Antibody Fv variants against Na(+)-translocating NADH-quinone reductase subunit B

The binder covers a surface of strands and loops, with a few helical residues, on Na(+)-translocating NADH-quinone reductase subunit B from Paraglaciecola. This patch mixes charged side chains with hydrophobic ones. The sequence shown may be just one domain of the protein.

Target sequence: MFTYELQSVTTQKPDIEVVTVESHEMSLYILRLTIASRKGVVFDKQTKRPAVFRSTEHIREVLSECNVAYAELIHLSPYDEMIGNGKSERAMVLPLFI

Starting antibody Fv: VH: QVQLVQSGAEVKKPGASVKVSCKASGYTSDEYFINWMRQAPGQGLEWMGWIYVAFGEPTYADKFQGRVTFTLDTSISTAYMELSRLRSDDTAVYYCARTPTAFIPKTEVKWGQGTLVTVSS VL: DVVMTQSPLSLPVTLGQPASISCRSSQSLLSSLGVNLLHWYLQKPGQSPQLLIYLAEFRAWGVPDRFSGSGSGTDFTLKISRVEAEDVGVYYCMQELQTPHTFGQGTKLEIK

Co-folded model of the target and the binder:
Amino acid sequence: MFTYELQSVTTQKPDIEVVTVESHEMSLYILRLTIASRKGVVFDKQTKRPAVFRSTEHIREVLSECNVAYAELIHLSPYDEMIGNGKSERAMVLPLFI
Amino acid sequence: QVQLVQSGAEVKKPGASVKVSCKASGYTSDEYFINWMRQAPGQGLEWMGWIYVAFGEPTYADKFQGRVTFTLDTSISTAYMELSRLRSDDTAVYYCARTPTAFIPKTEVKWGQGTLVTVSS
Amino acid sequence: DVVMTQSPLSLPVTLGQPASISCRSSQSLLSSLGVNLLHWYLQKPGQSPQLLIYLAEFRAWGVPDRFSGSGSGTDFTLKISRVEAEDVGVYYCMQELQTPHTFGQGTKLEIK
């Protein structure tokens, strides 16, 4: 698993093959990027954890100066979240227009 | 469903080292942190640091830097905390805790039962 | 280090009455992404701590809805709408905005 630091992404403005937005209940979003064929999670350097976004609009703003080839939204169902076992049988993958 | 079971109580002399184990049972992934905390008798909680299981990368609180080491044996789902050059004020209950990579609705935080380490002169 | 200050440190409450615990941090816990890195834990007598509230406002799985968290920046509040006997223990706020992660002193809740 690779990690990408959020500020490095916004500063370096790399070409991004895939933007993957994980949508969770309560409007919590996790951002994953595929850059140079390496999929990784975007980390917040301050917290040393994955960056947690509160809207897809904010993600669009953060990535607005990057060249993005494809973007997708992964939406996890409330049932999967209540199970708490980490397996997602009801995840939906939808195209996201950035 | 995840349980964290820690090793038993230990009595040590000043200057010695202690190694506490924390074994996870149940289904687990490697996308979580194992935190180590301690709680001196009658006092509050103190964070000692954590290790990211997927990479085995530890972070230590400055207070413990140079005296504490976190390691993993992923083949048996076990994390270790070793504290060296023990002093009487290291007497505490030591806890491991599994926290998610990100705090999101589907994940749980689990703590081990605690391990009493007594350092007596 | 971020200093976390809880008030009160001792909280005797009559069963069925509300309770409120304050937590103040020495610096803002609001990240640049608009998330407060503040959690609340309960340590019941003889037990390990358990997560009650994460990111200042969200209840952990299995936590009754009589528990609620609020606040942003430097001032945070945990409320229990109607205290039950099982709520006895020590409540800690904890920040994860930066390392080292730090806890408040704890608030001991007791039934009068």

All structures here are computed, and each effect comes from comparing predicted interfaces, with nothing measured. Binder residues are labelled heavy or light and numbered sequentially along each chain, without an antibody numbering scheme. Each variant is made from, and compared with, the parent sequence, meaning the best design up to that point.

Light Ser31His, in CDR-L1, reduces predicted binding relative to the parent sequence. The serine only grazes target Asp44 and Gln46. A bulky ring may fit poorly there, but the variant cannot be placed reliably on the target, so this is an inference. Serine stays.

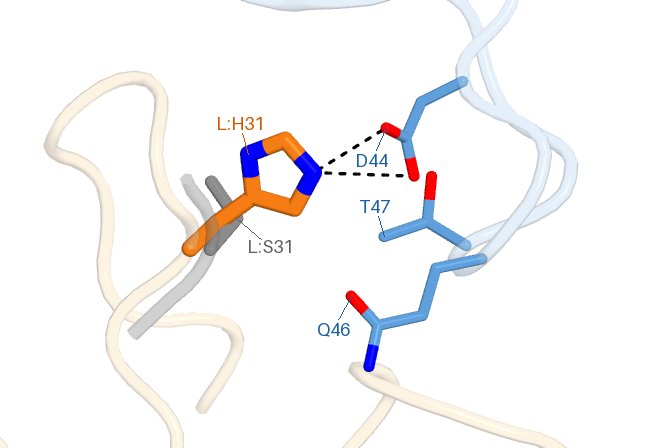
Light Ser31His, with the old side chain in gray, the new one in orange, and target Asp44, Gln46 and Thr47 in blue. In every panel, a dashed line is a polar contact in that particular model; some don't hold up in repeat predictions, and the text doesn't count them.

By the model's reckoning, the variant with heavy Lys106Glu and light Glu96Arg is a weaker binder than the parent sequence. Heavy Lys106, in CDR-H3, lies against target Glu81, while light Glu96, in CDR-L3, forms a salt bridge with target Arg49. Both reversals would bring like charges together, which plausibly explains the loss. The variant has no dependable pose, the two effects cannot be separated, and neither mutation is kept.

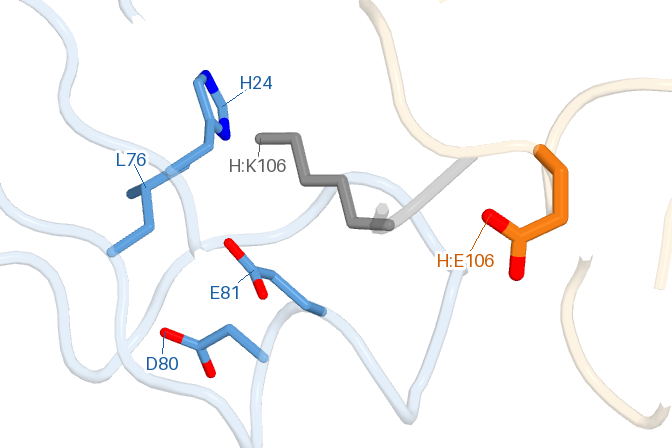
Heavy Lys106Glu, with the variant laid onto the earlier design's pose near target His24, Leu76, Asp80 and Glu81.

Introducing heavy Thr101Val and light Glu96Trp sharply decreases predicted affinity. In the parent sequence, heavy Thr101 of CDR-H3 makes a backbone hydrogen bond to target Arg49 and rests on target Pro50. Valine is similar in size but lacks the hydroxyl, and tryptophan at light 96 replaces the arginine's charged partner with a large neutral ring. Either could contribute, and the variant's placement is too uncertain to tell. Both are dropped.

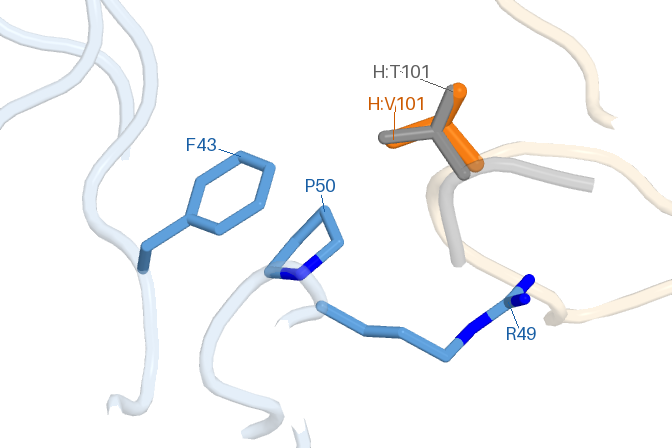
Heavy Thr101Val beside target Phe43, Arg49 and Pro50.

What light Leu37Tyr does to predicted binding is improve it greatly. This CDR-L1 position sits against target Thr47 with either side chain, and elsewhere heavy Ala102 gains a contact with target Ile30. The broad aromatic ring may fill the space beside the target loop better and help CDR-H3 settle. The mutation enters the parent sequence.

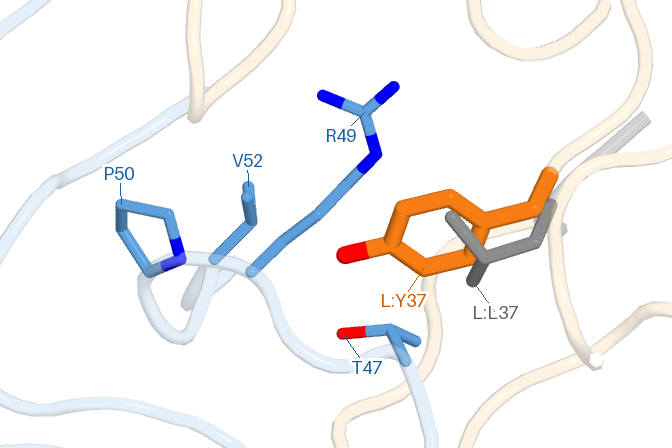
Light Leu37Tyr with target Thr47, Arg49, Pro50 and Val52.

The model rates the heavy Ile104Val variant about as good a binder as the parent sequence. Both side chains meet target His24 from CDR-H3, so the extra carbon of isoleucine appears to add little. Heavy Glu31 also loses its contact with target Met1, at no evident cost. Isoleucine is retained.

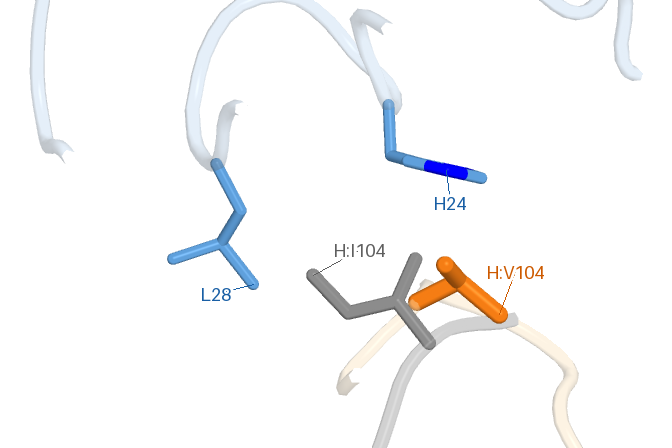
Heavy Ile104Val near target His24 and Leu28.

Introducing light Tyr54Arg leaves predicted affinity essentially unchanged. This framework tyrosine only brushes target Glu25 and Leu28, whereas arginine forms a salt bridge with that glutamate. Meanwhile, heavy Phe103 comes away from target Arg49. The changes may offset each other, or the new ion pair may gain little over contact with water. The mutation is not carried forward.

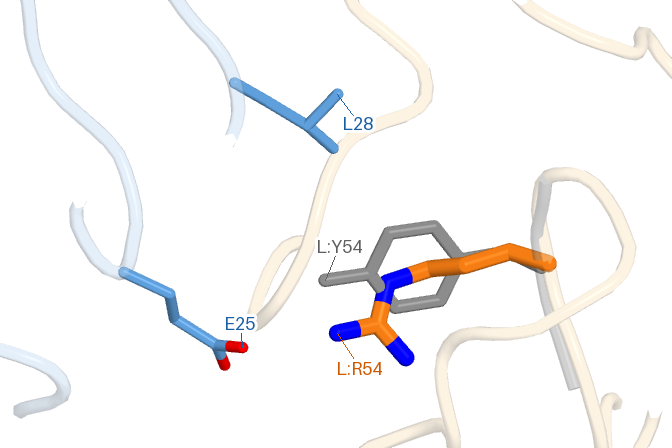
Light Tyr54Arg with target Glu25 and Leu28.

Together, heavy Phe103Pro and heavy Thr107Tyr improve modelled binding. Both lie in CDR-H3. Proline keeps the contact that phenylalanine makes with target Arg49 and adds one with target Val52, and its ring may stiffen the loop. Threonine at heavy 107 has no stable target partner, but the longer tyrosine reaches target Arg49 with a hydrogen bond. Neither mutation can be credited alone, and both join the parent sequence.

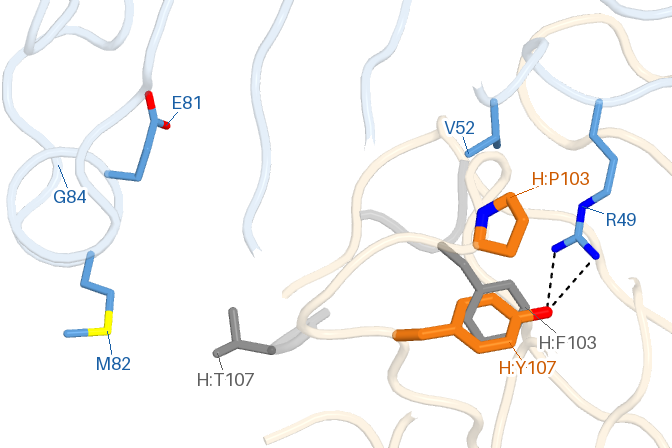
Heavy Phe103Pro and Thr107Tyr with target Arg49, Val52, Glu81, Met82 and Gly84.

The heavy Phe33Asn variant is predicted to bind about as well as the parent sequence. The CDR-H1 phenylalanine leans on target Arg49, while the smaller, polar asparagine makes no lasting contact with the target. This suggests that the ring brings little net benefit. The parent sequence is unchanged.

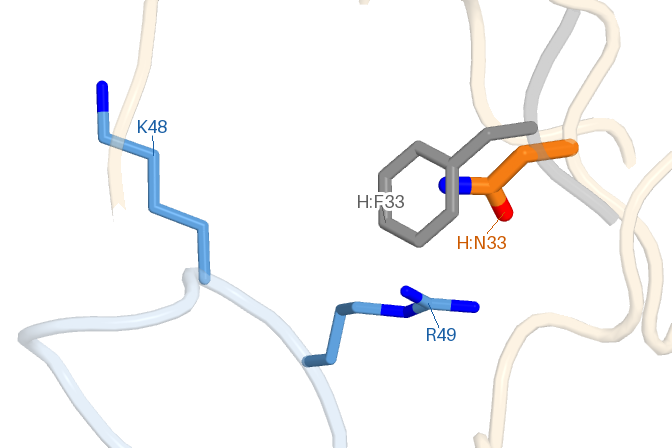
Heavy Phe33Asn beside target Lys48 and Arg49.

Introducing the reversion light Tyr37Leu decreases computed affinity. Leucine still touches target Thr47, but heavy Phe55 loses its contact with target Met1. The exchange thus favors tyrosine in both directions, perhaps because the shape of this side chain affects how the whole Fv sits. Tyrosine stays.

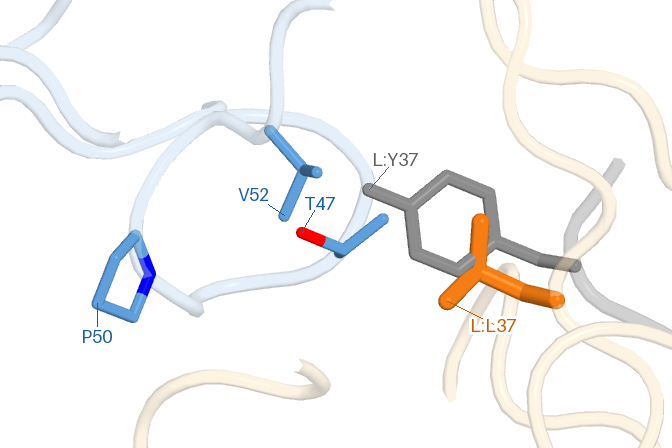
Light Tyr37Leu with target Thr47, Pro50 and Val52.

Light Leu97Thr does essentially nothing to predicted binding. The CDR-L3 leucine rests against target Gln46, and the shorter threonine only skims target Gln46 and Thr47. A hydrophobic contact with this polar loop residue seems to be worth little. The parent sequence keeps leucine.

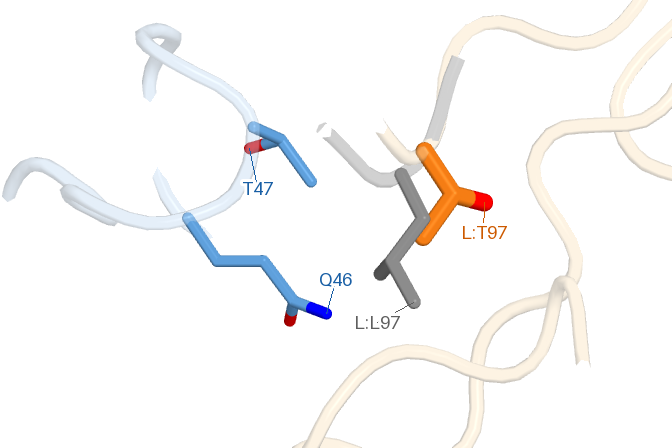
Light Leu97Thr near target Gln46 and Thr47.

As modelled, the light Leu33Val variant is a weaker binder than the parent sequence. This CDR-L1 leucine nestles among target Leu6, Ala51, Val52 and Phe53. Valine meets only target Phe53 and His58, and is probably too short to fill the hydrophobic site. Elsewhere, light Gln98 gains a hydrogen bond to target Gln46, but heavy Tyr52, Phe55 and Lys106 lose touch with target Phe43, Thr3 and Pro78, respectively. The mutation is dropped.

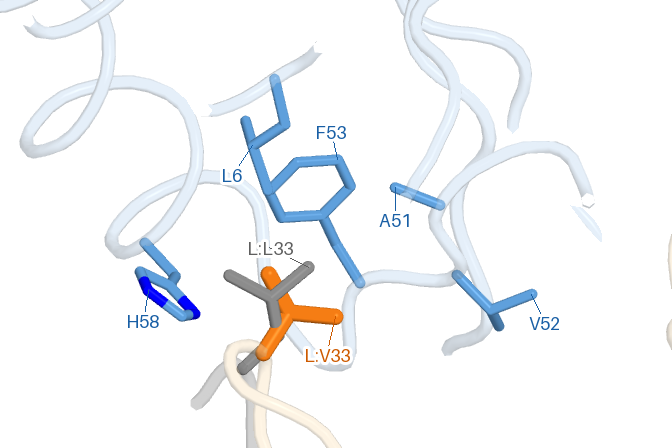
Light Leu33Val among target Leu6, Ala51, Val52, Phe53 and His58.

Introducing heavy Asp30Thr leaves expected affinity about where it is. Neither side chain at this CDR-H1 position engages the target consistently, which fits the lack of effect from removing the charge. Aspartate remains.

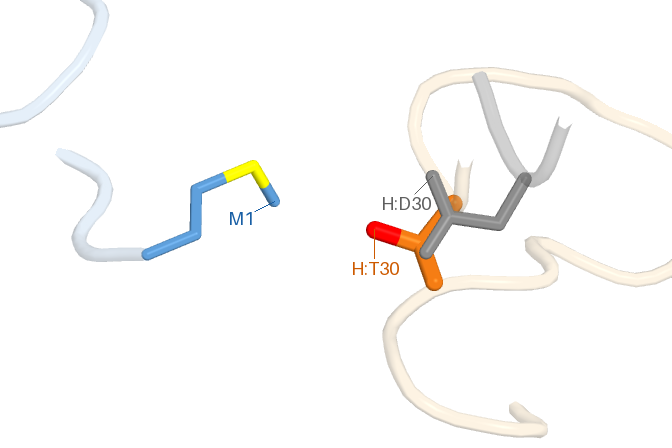
Heavy Asp30Thr with target Met1.

The effect of light Leu33Met is to reduce predicted binding. Methionine keeps the leucine's contacts with target Leu6, Ala51, Val52 and Phe53 and extends to target Asp44 and His58, while heavy Lys106 parts from target Pro78. The wider reach does not account for the decline, though ordering a flexible side chain may carry a cost. Taken with the valine result, this suggests that the site suits leucine's particular length and branching. Leucine is kept.

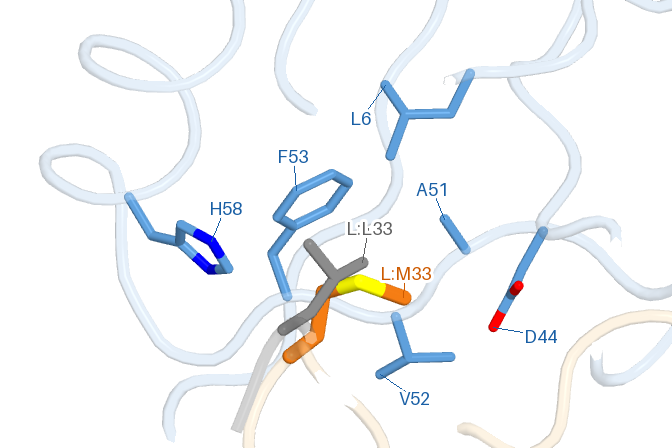
Light Leu33Met among target Leu6, Asp44, Ala51, Val52, Phe53 and His58.

By the model's reckoning, combining heavy Trp50Thr with light Tyr37Ile gives a weaker binder. The CDR-H2 tryptophan lies against target Arg49, whereas threonine has no persistent contact. At light 37, isoleucine hardly reaches target Thr47. Heavy Pro103, heavy Lys106 and light Leu55 pick up contacts with target Ile30, Tyr79 and Leu28, respectively, but these apparently do not compensate. The loss could come from removing either aromatic side chain or both, and neither mutation is kept.

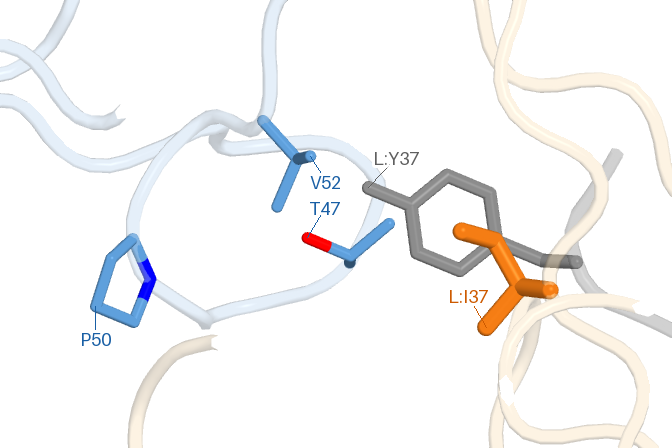
Light Tyr37Ile with target Thr47, Pro50 and Val52.

Introducing heavy Phe33Ile increases predicted affinity. Isoleucine preserves the contact with target Arg49, and heavy Tyr52 gains a hydrogen bond to the backbone of target Lys48, although heavy Lys106 loses its contact with target Pro78. A compact hydrophobic residue may give its neighbors room while still covering the arginine, which asparagine does not cover. The mutation becomes part of the parent sequence.

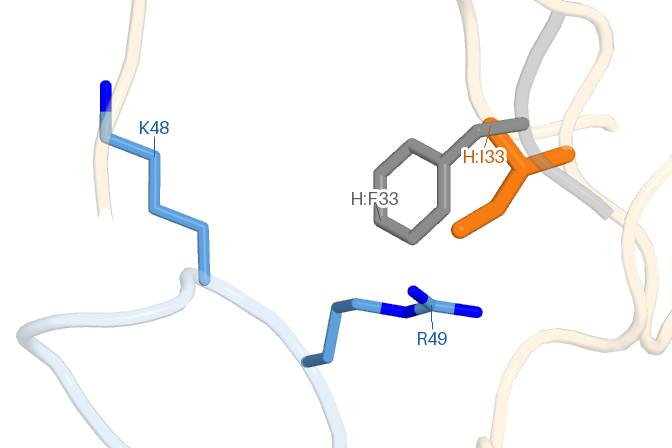
Heavy Phe33Ile beside target Lys48 and Arg49.

Heavy Pro105Ile with light Leu97Lys reduces modelled binding. The CDR-H3 proline sits on target Glu25 and Leu28, while isoleucine leaves both and only grazes target His24. Lysine at light 97 still meets target Gln46. Elsewhere, light Phe58 loses target Met26, heavy Glu31 forms a salt bridge with target Arg32, heavy Trp50 meets target Lys48, and light Gly34 makes a backbone hydrogen bond to target Arg54. Such scattered changes suggest a shifted fit, which cannot be assigned to one mutation. Both are dropped.

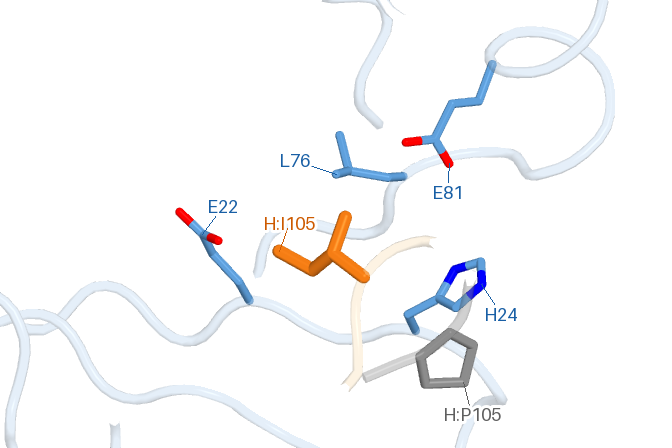
Heavy Pro105Ile, with the old binder laid onto the new pose near target Glu22, His24, Leu76 and Glu81.

In the model, the light Glu57Thr variant binds about as well as the parent sequence. The CDR-L2 glutamate makes only glancing contact with target Arg54, and threonine makes none that persists. The opposite charges apparently interact too loosely to matter. Glutamate stays.

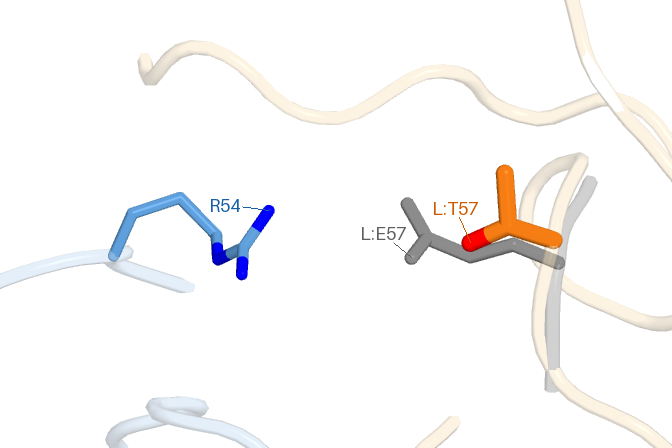
Light Glu57Thr near target Arg54.

Introducing heavy Thr99Trp leaves computed affinity roughly unchanged. Both residues at this CDR-H3 position make only marginal contact with target Arg49. Heavy Glu31 gains a contact with target Met1 and a salt bridge with target Arg32, and heavy Pro103 meets target Pro50. In exchange, heavy Pro105 leaves target Glu25 and Leu28, and heavy Tyr107 loses its hydrogen bond to target Arg49. The gains and losses may cancel, and threonine is retained.

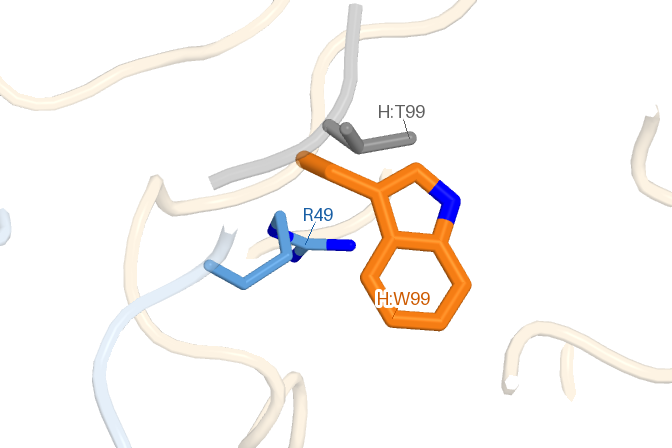
Heavy Thr99Trp beside target Arg49.

The best design overall carries light Leu37Tyr together with heavy Phe33Ile, Phe103Pro and Thr107Tyr. It is predicted to bind far better than the starting Fv, and its interface is modelled with confidence.

Final design: VH: QVQLVQSGAEVKKPGASVKVSCKASGYTSDEYIINWMRQAPGQGLEWMGWIYVAFGEPTYADKFQGRVTFTLDTSISTAYMELSRLRSDDTAVYYCARTPTAPIPKYEVKWGQGTLVTVSS VL: DVVMTQSPLSLPVTLGQPASISCRSSQSLLSSLGVNYLHWYLQKPGQSPQLLIYLAEFRAWGVPDRFSGSGSGTDFTLKISRVEAEDVGVYYCMQELQTPHTFGQGTKLEIK

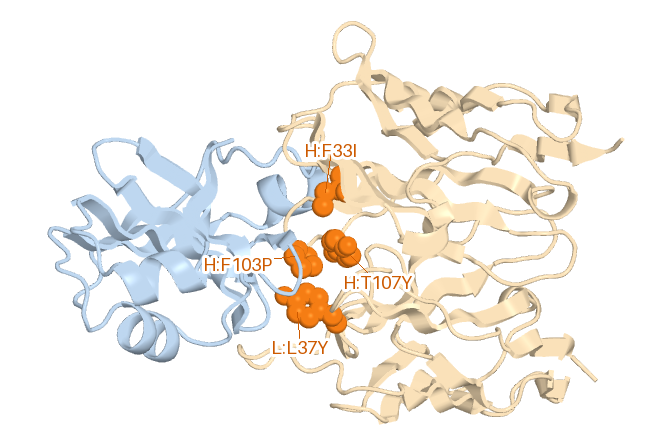
The whole final complex, with the target in pale blue, the binder in pale orange, and side chains that differ from the start as orange spheres.

The predictions favor a binder that surrounds target Arg49 with both polar and nonpolar partners. Light Glu96 supplies the opposite charge, heavy Pro100 and Thr101 make backbone hydrogen bonds, and heavy Tyr107 adds another hydrogen bond. Heavy Ile33, Trp50 and Pro103 enclose the arginine. At heavy 33, a compact hydrophobic side chain fares better than phenylalanine, while heavy Pro103 and Tyr107 are supported only as a pair.

On the light chain, the clearest predicted preferences are tyrosine at 37, against target Thr47, and leucine at 33, in the hydrophobic cluster of target Leu6, Ala51, Val52 and Phe53. Nonpolar residues at heavy 102, 104 and 105 extend the interface over the target strands around His24, Leu28 and Ile30. The substitutions tried singly at heavy 30, 99 and 104 and at light 54, 57 and 97 make little difference, even when they add a salt bridge.

The predictions disfavor histidine at light 31, valine or methionine at light 33, and leucine at light 37. Variants that replace light Glu96, heavy Trp50 or heavy Pro105 also fare worse, although each carries a second mutation that may share the responsibility.